Designing a nanobody against a pancreatic secretory trypsin inhibitor-like protein

The surface this nanobody covers is made of a helix, a short strand and neighbouring loops, with a mixture of hydrophobic and polar side chains. It belongs to a pancreatic secretory trypsin inhibitor-like protein from Archosauria.

Target sequence: MKATVLFLLLSLALCCYQGNAETGGAAGRGTEATCGNYNLRKGCTKIFDPICGTDNLLYGNECLLCFQNLQRNTNVRIKNRGMC

Starting nanobody sequence: QVQLVESGGRLVQTGGSLRLSCAASGDTDSIDVMGWFRQAPGKEREFVAAIELSRGKTYYADSVAGRFTISRDNAKNTVALQMNSLKPEDTAIYYCAAYTFDIWTPSLQYWGQGTQVTVSS

Predicted starting complex, target first:
């Protein structure tokens, strides 16, 4: 019973952290990529259309940023379109 | 793997010109983009210029647009950076970089060791 209560409290804390994503566009947090447009199972094109991520890494295109977020379970956003 | 070797960095006077070269060797058929970055003392590395090897499309930082030109040389997998109207603020170590489209590696994958460019008054 005590372990179950601790687990529920930890789960609630993680949920609260995720609940602020809607306001995450302020203070230069970048723009969320439009990942629903891509069939990431088939991979990404080799068209260079650079995206600078909020992690300050260069992504070759938006599809690659979306794929890396999926693969690494991250939420890197677009800092700017173009080179870093 | 890919190795990048820069050359051409030296001391020049303000208003002068300098041409940097970068030669790629190794598994060069996989390289999709080559470019140049620079790092001045006490500053973070910044983008300078890039070129897509297949299409020849070029990209420039605002600070160098109109003064610098990136191009492919006659040699395969070699790029050059022609730097005109040089200013003291162009003083930096210039790094060649190469990018390969890879769904597992989002950043530029290969870097050279750098070549020093110094612009004096």
């Amino acid at each position: 019973m005590k372990a179950t209560v601790l687990f529920l409290l930890l789960s609630l804390a993680l949920c609260c952290y995720q609940g602020n994503a809607e306001t995450g566009g302020a203070a230069g947090r970048g723009t969320e990529a439009t990942c629903g447009n891509y069939n990431l199972r088939k991979g990404c094109t080799k068209i260079f259309d650079p995206i600078c991520g909020t992690d300050n890494l260069l992504y070759g295109n938006e599809c690659l940023l979306c794929f890396q977020n999926l693969q690494r379970n991250t939420n890197v956003r677009i800092k700017n379109r173009g080179m870093c | 793997q890919v190795q990048l070797v820069e050359s051409g960095g030296r001391l020049v006077q303000t208003g002068g010109s300098l041409r940097l070269s970068c030669a790629a060797s190794g598994d060069t058929d996989s390289i999709d983009v080559m470019g140049w970055f620079r790092q001045a003392p006490g500053k973070e590395r910044e983008f300078v210029a890039a070129i897509e090897l297949s299409r020849g499309k070029t990209y420039y930082a605002d600070s160098v647009a109109g003064r610098f030109t990136i191009s492919r040389d006659n040699a395969k997998n070699t790029v050059a950076l022609q730097m005109n109207s040089l200013k003291p603020e162009d003083t930096a170590i210039y790094y060649c970089a190469a990018y390969t489209f890879d769904i597992w590696t989002p950043s530029l994958q290969y870097w050279g060791q750098g070549t020093q460019v110094t612009v004096s008054s």

Every complex described here is a computed model, and every outcome is predicted from such models, not measured. Residues are numbered sequentially along each chain, without an antibody numbering scheme. Replacements are always in the binder, whose three variable loops are CDR1, CDR2 and CDR3. Each variant is made from and compared with the current lead, initially the starting design.

1. Problem: The starting design has no reliable placement on the target, so its contacts are unknown. What does S107→V in CDR3 do? Solution: Predicted affinity is about the same, and the starting design stays. Exchanging this hydroxyl for a small hydrophobic group leaves the placement unresolved.

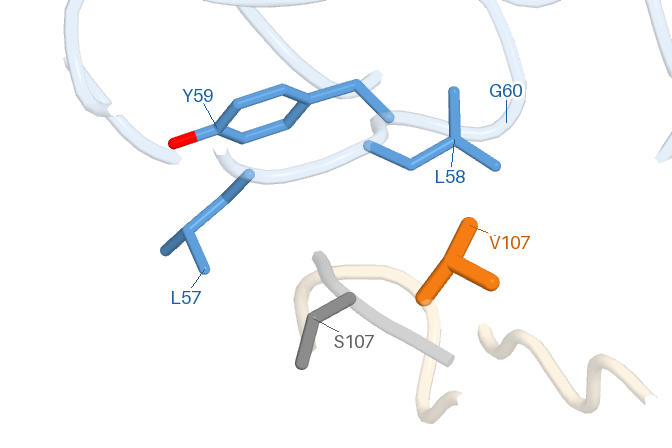
S107→V, with the old side chain in gray, the new one in orange, and target L57, L58, Y59 and G60 in blue. Here and below, any dashes link polar atoms that lie close in one sampled model; the text goes by what most predictions agree on, which may be fewer bonds.

2. Problem: Still without known contacts, what follows from E52→F in CDR2 with F101→Y, I103→S and W104→T in CDR3? Solution: The variant is less likely to bind, by the model, and is dropped. It too lacks a dependable pose, so contacts cannot explain the decline.

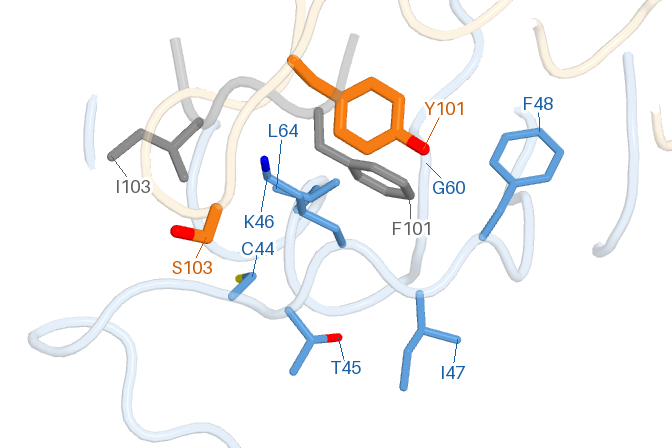
F101→Y and I103→S, with target C44 through F48, G60 and L64.

3. Problem: What if the same starting CDR3 takes I103→L, W104→Y, T105→V and S107→T? Solution: Predicted affinity is higher, and this becomes the current lead. A defined pose appears, with L103 against target G43, C44 and F67. Binder Y104 lies on target F67 and Q71 and makes a backbone hydrogen bond to R72. Binder V105 grazes that arginine, and T107 meets target L57 and Y59. Leucine and tyrosine plausibly suit the hydrophobic surface around the helix's phenylalanine, though no single replacement can be credited.

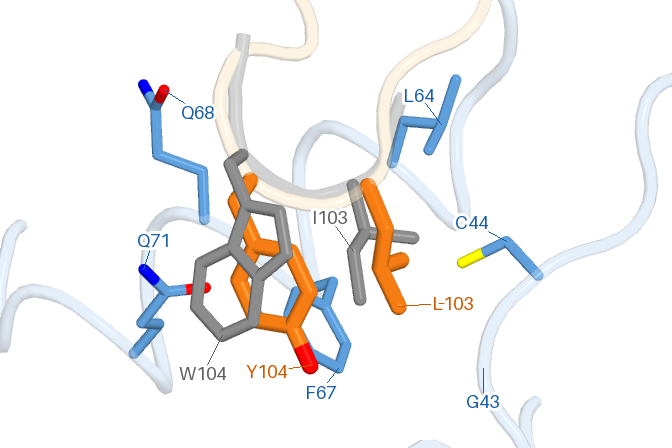
I103→L and W104→Y, with target G43, C44, F67 and Q71.

4. Problem: Binder E52 rests against target F48. How does E52→D, shorter by one methylene, compare? Solution: Predicted affinity is much higher, and the replacement joins the current lead. D52 still touches target F48, while binder F101 trades target L64 for L58. Since the charge is unchanged, the shorter side chain probably fits better beside the ring.

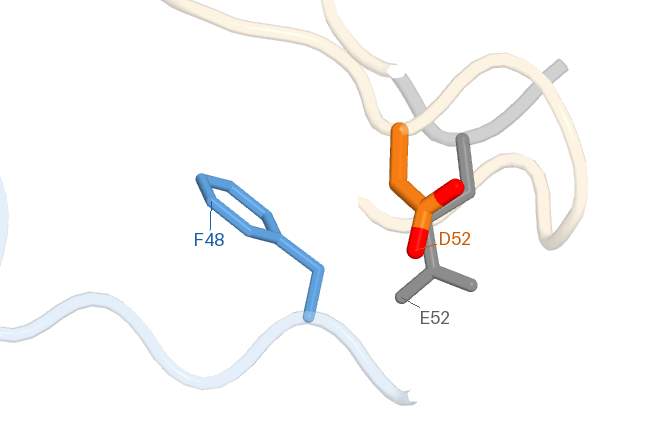
E52→D, with target F48.

5. Problem: Binder V33 in CDR1 touches target F48, Y99 in CDR3 touches target L58 and M83, and L103 and Y104 share target F67. What comes of V33→A, Y99→I, L103→I and Y104→S? Solution: By the model, the variant is far less likely to bind, and it is discarded. No reliable pose remains, perhaps because several hydrophobic contacts lose bulk at once.

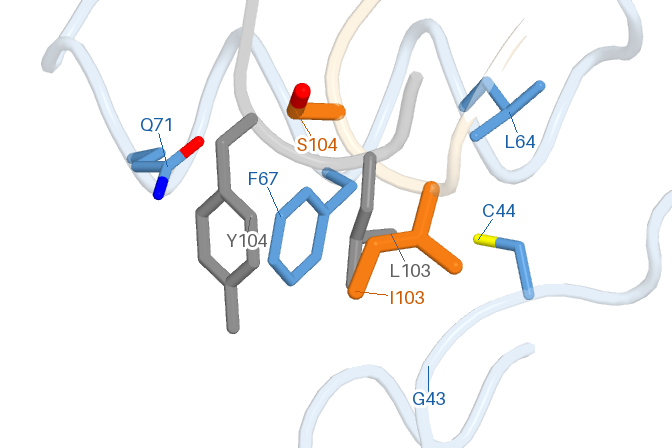
L103→I and Y104→S, with target G43, C44, F67 and Q71.

6. Problem: Binder V33 and R55 (CDR2) contact target F48 and I47 respectively, while D102 and V105 make backbone hydrogen bonds to target Q68. How do V33→N, R55→L, D102→E and V105→I fare? Solution: Predicted affinity is far lower, so the current lead stands. The placement becomes uncertain. A polar asparagine may suit the target's phenylalanine poorly, but its effect is not isolated.

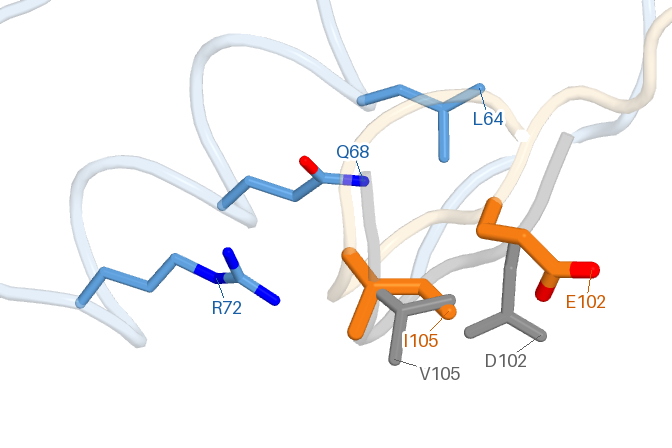
V105→I and D102→E laid onto the earlier pose, with target L64, Q68 and R72.

7. Problem: Binder D102 bonds to target Q68, L103 sits against target G43, C44 and F67, and T107 now hydrogen-bonds to the backbone of target L58. What about D102→L, L103→M and T107→Y? Solution: This variant is much less likely to bind, by the model, and is set aside. It cannot be placed with confidence. Possibly tyrosine is too long to reproduce threonine's close bond to the strand.

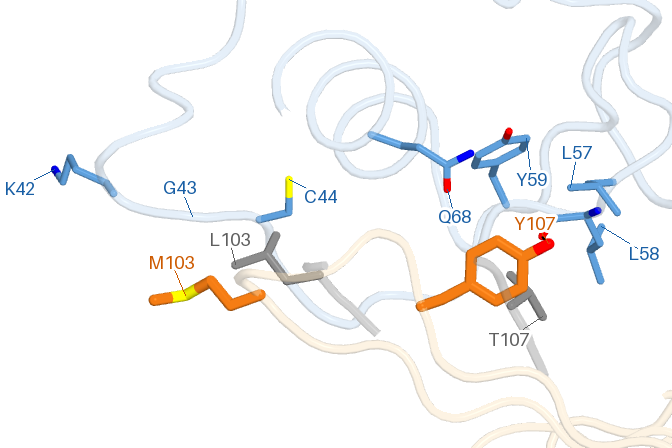
L103→M and T107→Y, with target G43, C44, L57, L58 and Y59.

8. Problem: Binder Y59 in CDR2 touches target F48 and P50 and hydrogen-bonds to the F48 backbone. Binder Y99 covers target L58 and M83, and F101 covers target F48, L58 and G60. What do Y59→M, Y99→F and F101→Y do? Solution: Predicted affinity is lower, and none is kept. F99 retains its neighbours, M59 meets target P50 and G82, and Y101 meets target G60 and L64. Binder K57 picks up the backbone bond, but two aromatic rings leave target F48, a likely cost.

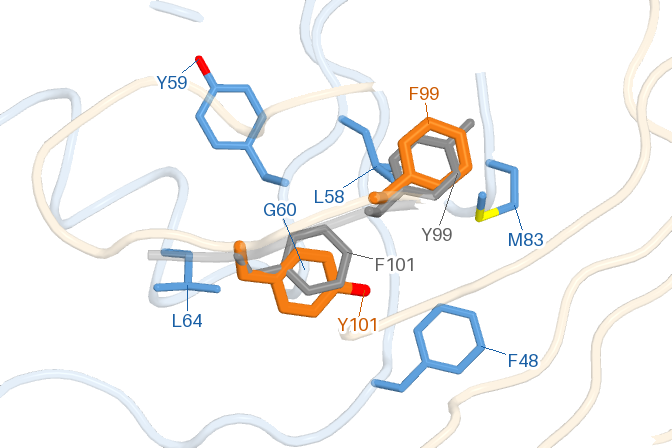
F101→Y and Y99→F, with target F48, L58, G60, L64 and M83.

9. Problem: Binder L103 and Y104 flank target F67, and T107 bonds to the target strand. How does the design respond to L103→I, Y104→S and T107→S? Solution: It is far less likely to bind, by the model, and the current lead is unchanged. I103 keeps only target F67, S104 has no lasting contact, and S107 just brushes target L58. Binder Y99 moves from target M83 to F48 and G60, D52 leaves target F48, and D32 loses its salt bridge to target K46. A looser CDR3 seems to disturb the other loops too.

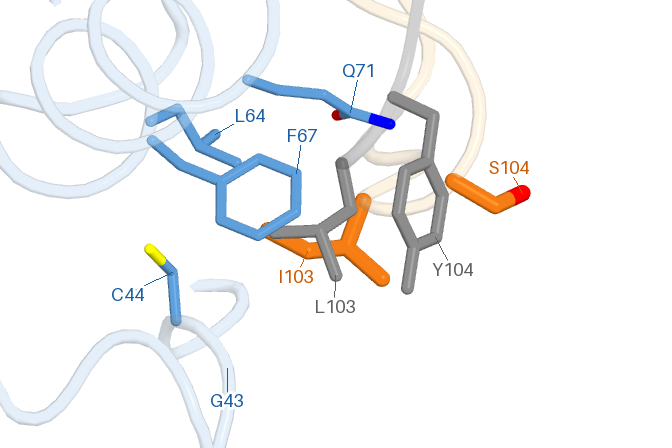
L103→I and Y104→S, with target G43, C44, L64, F67 and Q71.

10. Problem: Binder V33 touches target F48 and Y99 touches target L58 and M83, whereas T100 and L108 in CDR3 have no consistent partner. What results from V33→A, Y99→M, T100→V and L108→R? Solution: Predicted affinity is much lower, and the variant is dropped. A33 still reaches target F48, M99 keeps only target M83, and V100 and R108 remain unengaged. Binder F101 leaves target L58 for K46 and I47, and L103 loses target G43 and C44. Reduced cover of the strand's leucine may contribute.

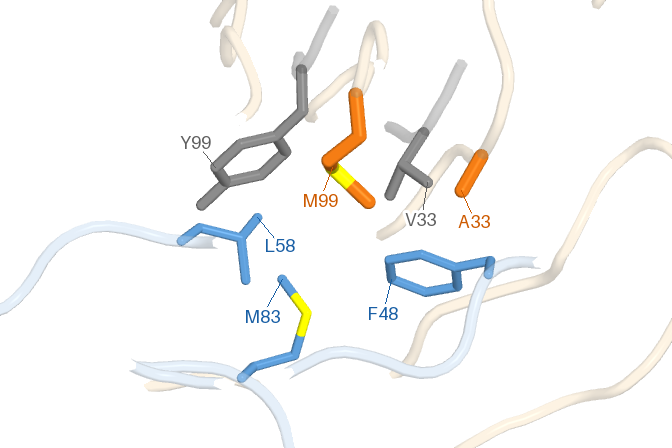
Y99→M and V33→A, with target F48, L58 and M83.

11. Problem: Binder Q109 in CDR3 makes no persistent target contact. What does Q109→F do alone? Solution: By the model, the variant is much less likely to bind, and it is not retained. F109 lands on target L58, while Y99 leaves that residue for target F48 and G60. Binder D32 loses its salt bridge, and D52 its contact with target F48. The new ring appears to compete with Y99 for the same leucine.

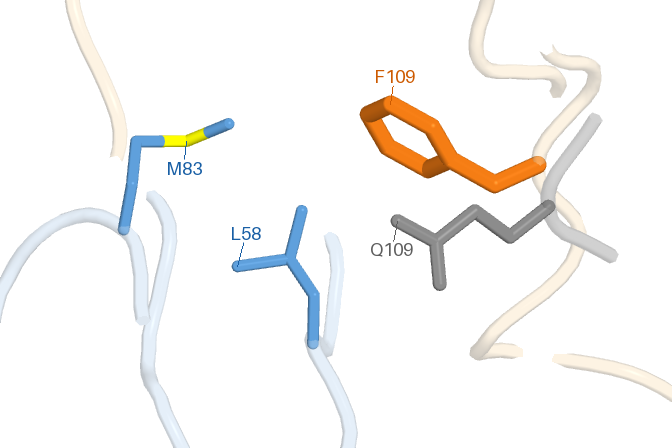
Q109→F, with target L58 and M83.

12. Problem: Binder D32 in CDR1 pairs with target K46, while Y99 and F101 together cover target F48, L58, G60 and M83. What happens with D32→V, Y99→G and F101→R? Solution: Predicted affinity is far lower, and the current lead holds. No trustworthy pose emerges. Removing an acid and two rings while adding positive charge near a lysine plausibly harms both packing and electrostatics.

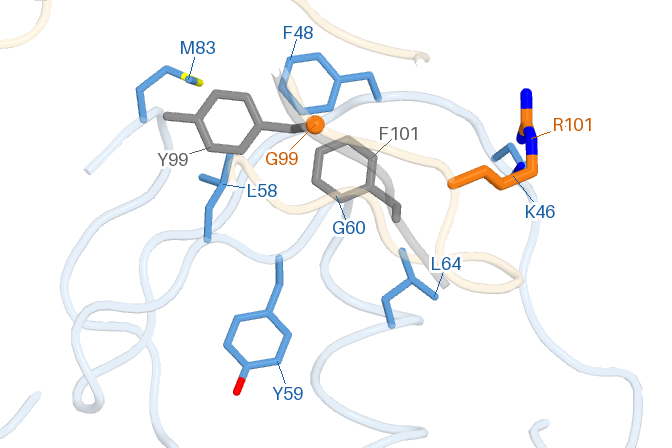
F101→R and Y99→G laid onto the earlier pose, with target K46, F48, L58 and M83.

13. Problem: Binder V33 leans on target F48. What is the effect of V33→A by itself? Solution: Predicted affinity is much lower, so the current lead keeps valine. The model no longer settles on a pose, suggesting that in this setting valine's two methyl groups help seat the target's ring.

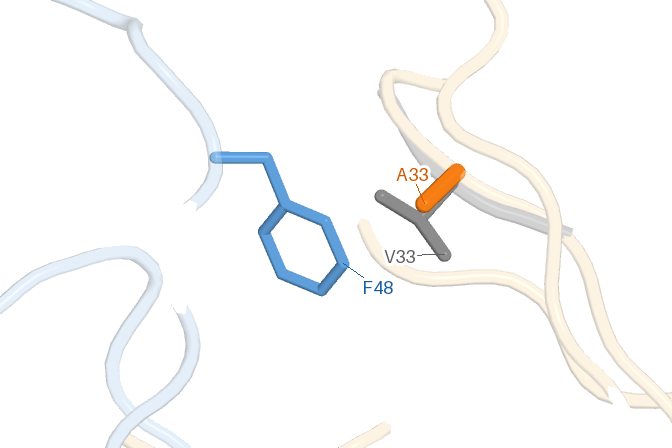
V33→A laid onto the earlier pose, with target F48.

14. Problem: Binder Y59 and F101 contact target F48, Y104 lies on the target helix, and T107 bonds to target L58. Where do Y59→M, F101→L, Y104→L and T107→W take the design? Solution: It is far less likely to bind, by the model, and the replacements are discarded. Its placement is unresolved. Aliphatic chains may substitute poorly for flat rings, and tryptophan may crowd the strand.

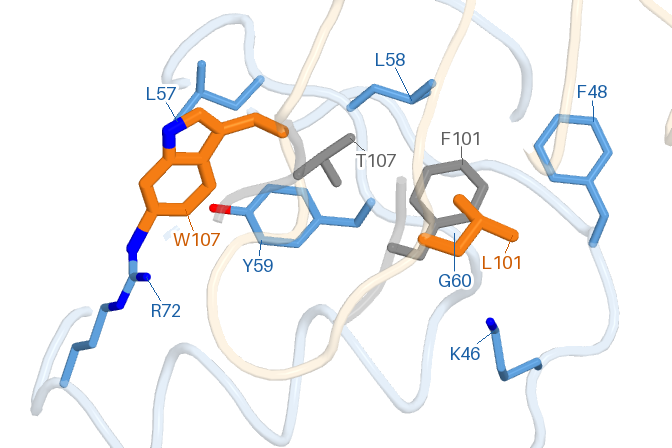
F101→L and T107→W, with target K46, F48, L58, G60 and R72.

15. Problem: Binder V33 touches target F48, Y99 touches target L58 and M83, and Q109 has no regular partner. How do V33→A, Y99→M and Q109→F act together? Solution: The variant is more likely to bind, by the model, and becomes the current lead. F109 rests on target L58, while M99 only skims target F48, L58 and M83. Binder A33 and now A50 touch target F48, D32 packs against target K46, and F101 shifts from target L58 to L64. V33→A and Q109→F each lower predicted affinity sharply alone, so their effects depend on context. Perhaps flexible methionine leaves room for F109 where tyrosine does not.

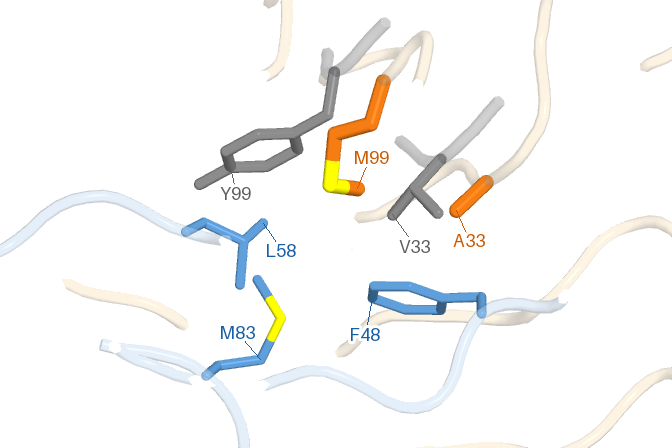
Y99→M and V33→A, with target F48, L58 and M83.

16. Problem: Binder L108 has no sustained contact with the target. Does the positive charge of L108→R matter? Solution: Predicted affinity is essentially unchanged, and leucine stays. Arginine finds no stable partner either, which probably explains the indifference.

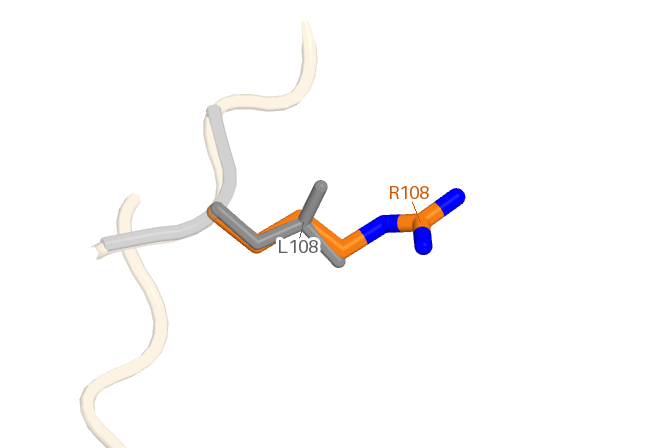
L108→R, with no target residue near enough to draw.

17. Problem: Binder A33 touches target F48, L103 touches target G43, C44 and F67, and F109 touches target L58. What follows from A33→V, L103→K and F109→Y? Solution: Predicted affinity is far lower, and the variant is dropped. V33 and Y109 keep those partners, but K103 disengages and the pose shifts. The backbone hydrogen bonds from binder F101 and D102 to target K46 and Q68 disappear. A charge at the hydrophobic site of position 103 is a likely cause, though not an isolated one.

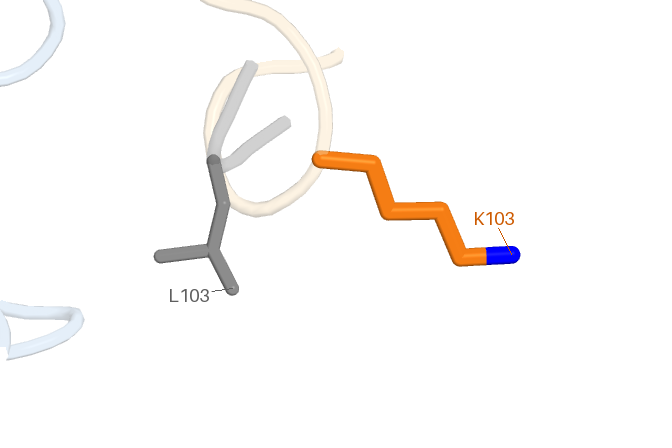
L103→K, with the old binder laid onto the new pose and no target residue near enough to draw.

18. Problem: Binder D32 meets target K46, Y104 meets target F67, Q71 and R72, and T107 both touches and bonds to target L58. What do D32→Y, Y104→S and T107→D bring? Solution: The variant is much less likely to bind, by the model, and is not kept. In a shifted pose, Y32 spreads over target K46, I47, F48 and G60, but S104 only grazes target R72, and D107 target L58. Binder Y59 and F101 lose their hydrogen bonds to target F48 and K46. Broader CDR1 contact apparently cannot offset a weakened CDR3.

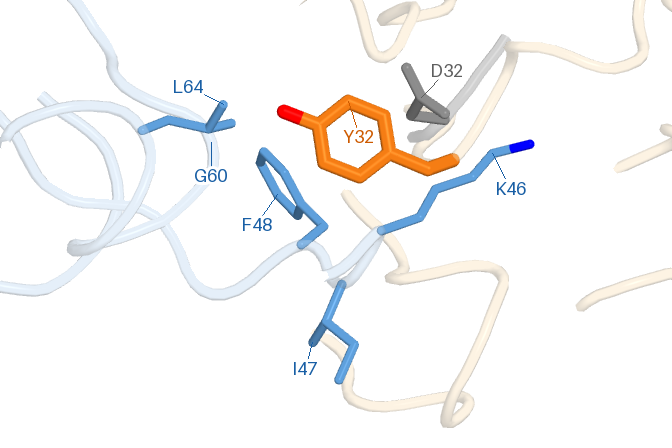
D32→Y, with target K46, I47, F48, G60 and L64.

The best design overall is variant 15, whose modelled interface is confident and whose predicted affinity is far higher than that of the start. It carries V33→A, E52→D, Y99→M, I103→L, W104→Y, T105→V, S107→T and Q109→F.

Final sequence: QVQLVESGGRLVQTGGSLRLSCAASGDTDSIDAMGWFRQAPGKEREFVAAIDLSRGKTYYADSVAGRFTISRDNAKNTVALQMNSLKPEDTAIYYCAAMTFDLYVPTLFYWGQGTQVTVSS

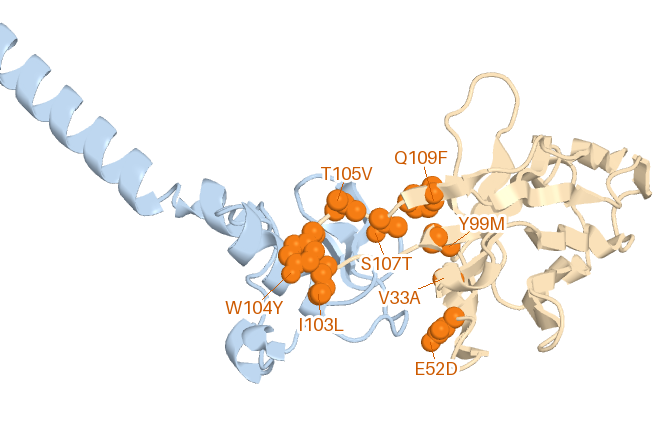
The final complex, with the target in pale blue, the binder in pale orange, and side chains that differ from the start as orange spheres.

The predictions favor a binder that covers three hydrophobic target residues: F48, F67 and L58. Around target F48, they favor aromatic rings at binder positions 59 and 101 and short side chains nearby, most clearly aspartate over glutamate at 52. At target F67, they favor binder L103 and Y104, in a loop whose backbone hydrogen-bonds to target Q68 and R72. At target L58, they favor a compact hydrogen-bonding threonine at binder position 107 and a ring from either 99 or 109, with F109 succeeding only alongside M99 and A33 among these variants.

The predictions disfavor combinations that put charge at binder position 103, shrink Y104, or bring bulk or charge to 107, although these replacements are never tested singly. They also disfavor trimming V33 alone or adding F109 while Y99 remains. A new contact is best judged together with the contacts it displaces.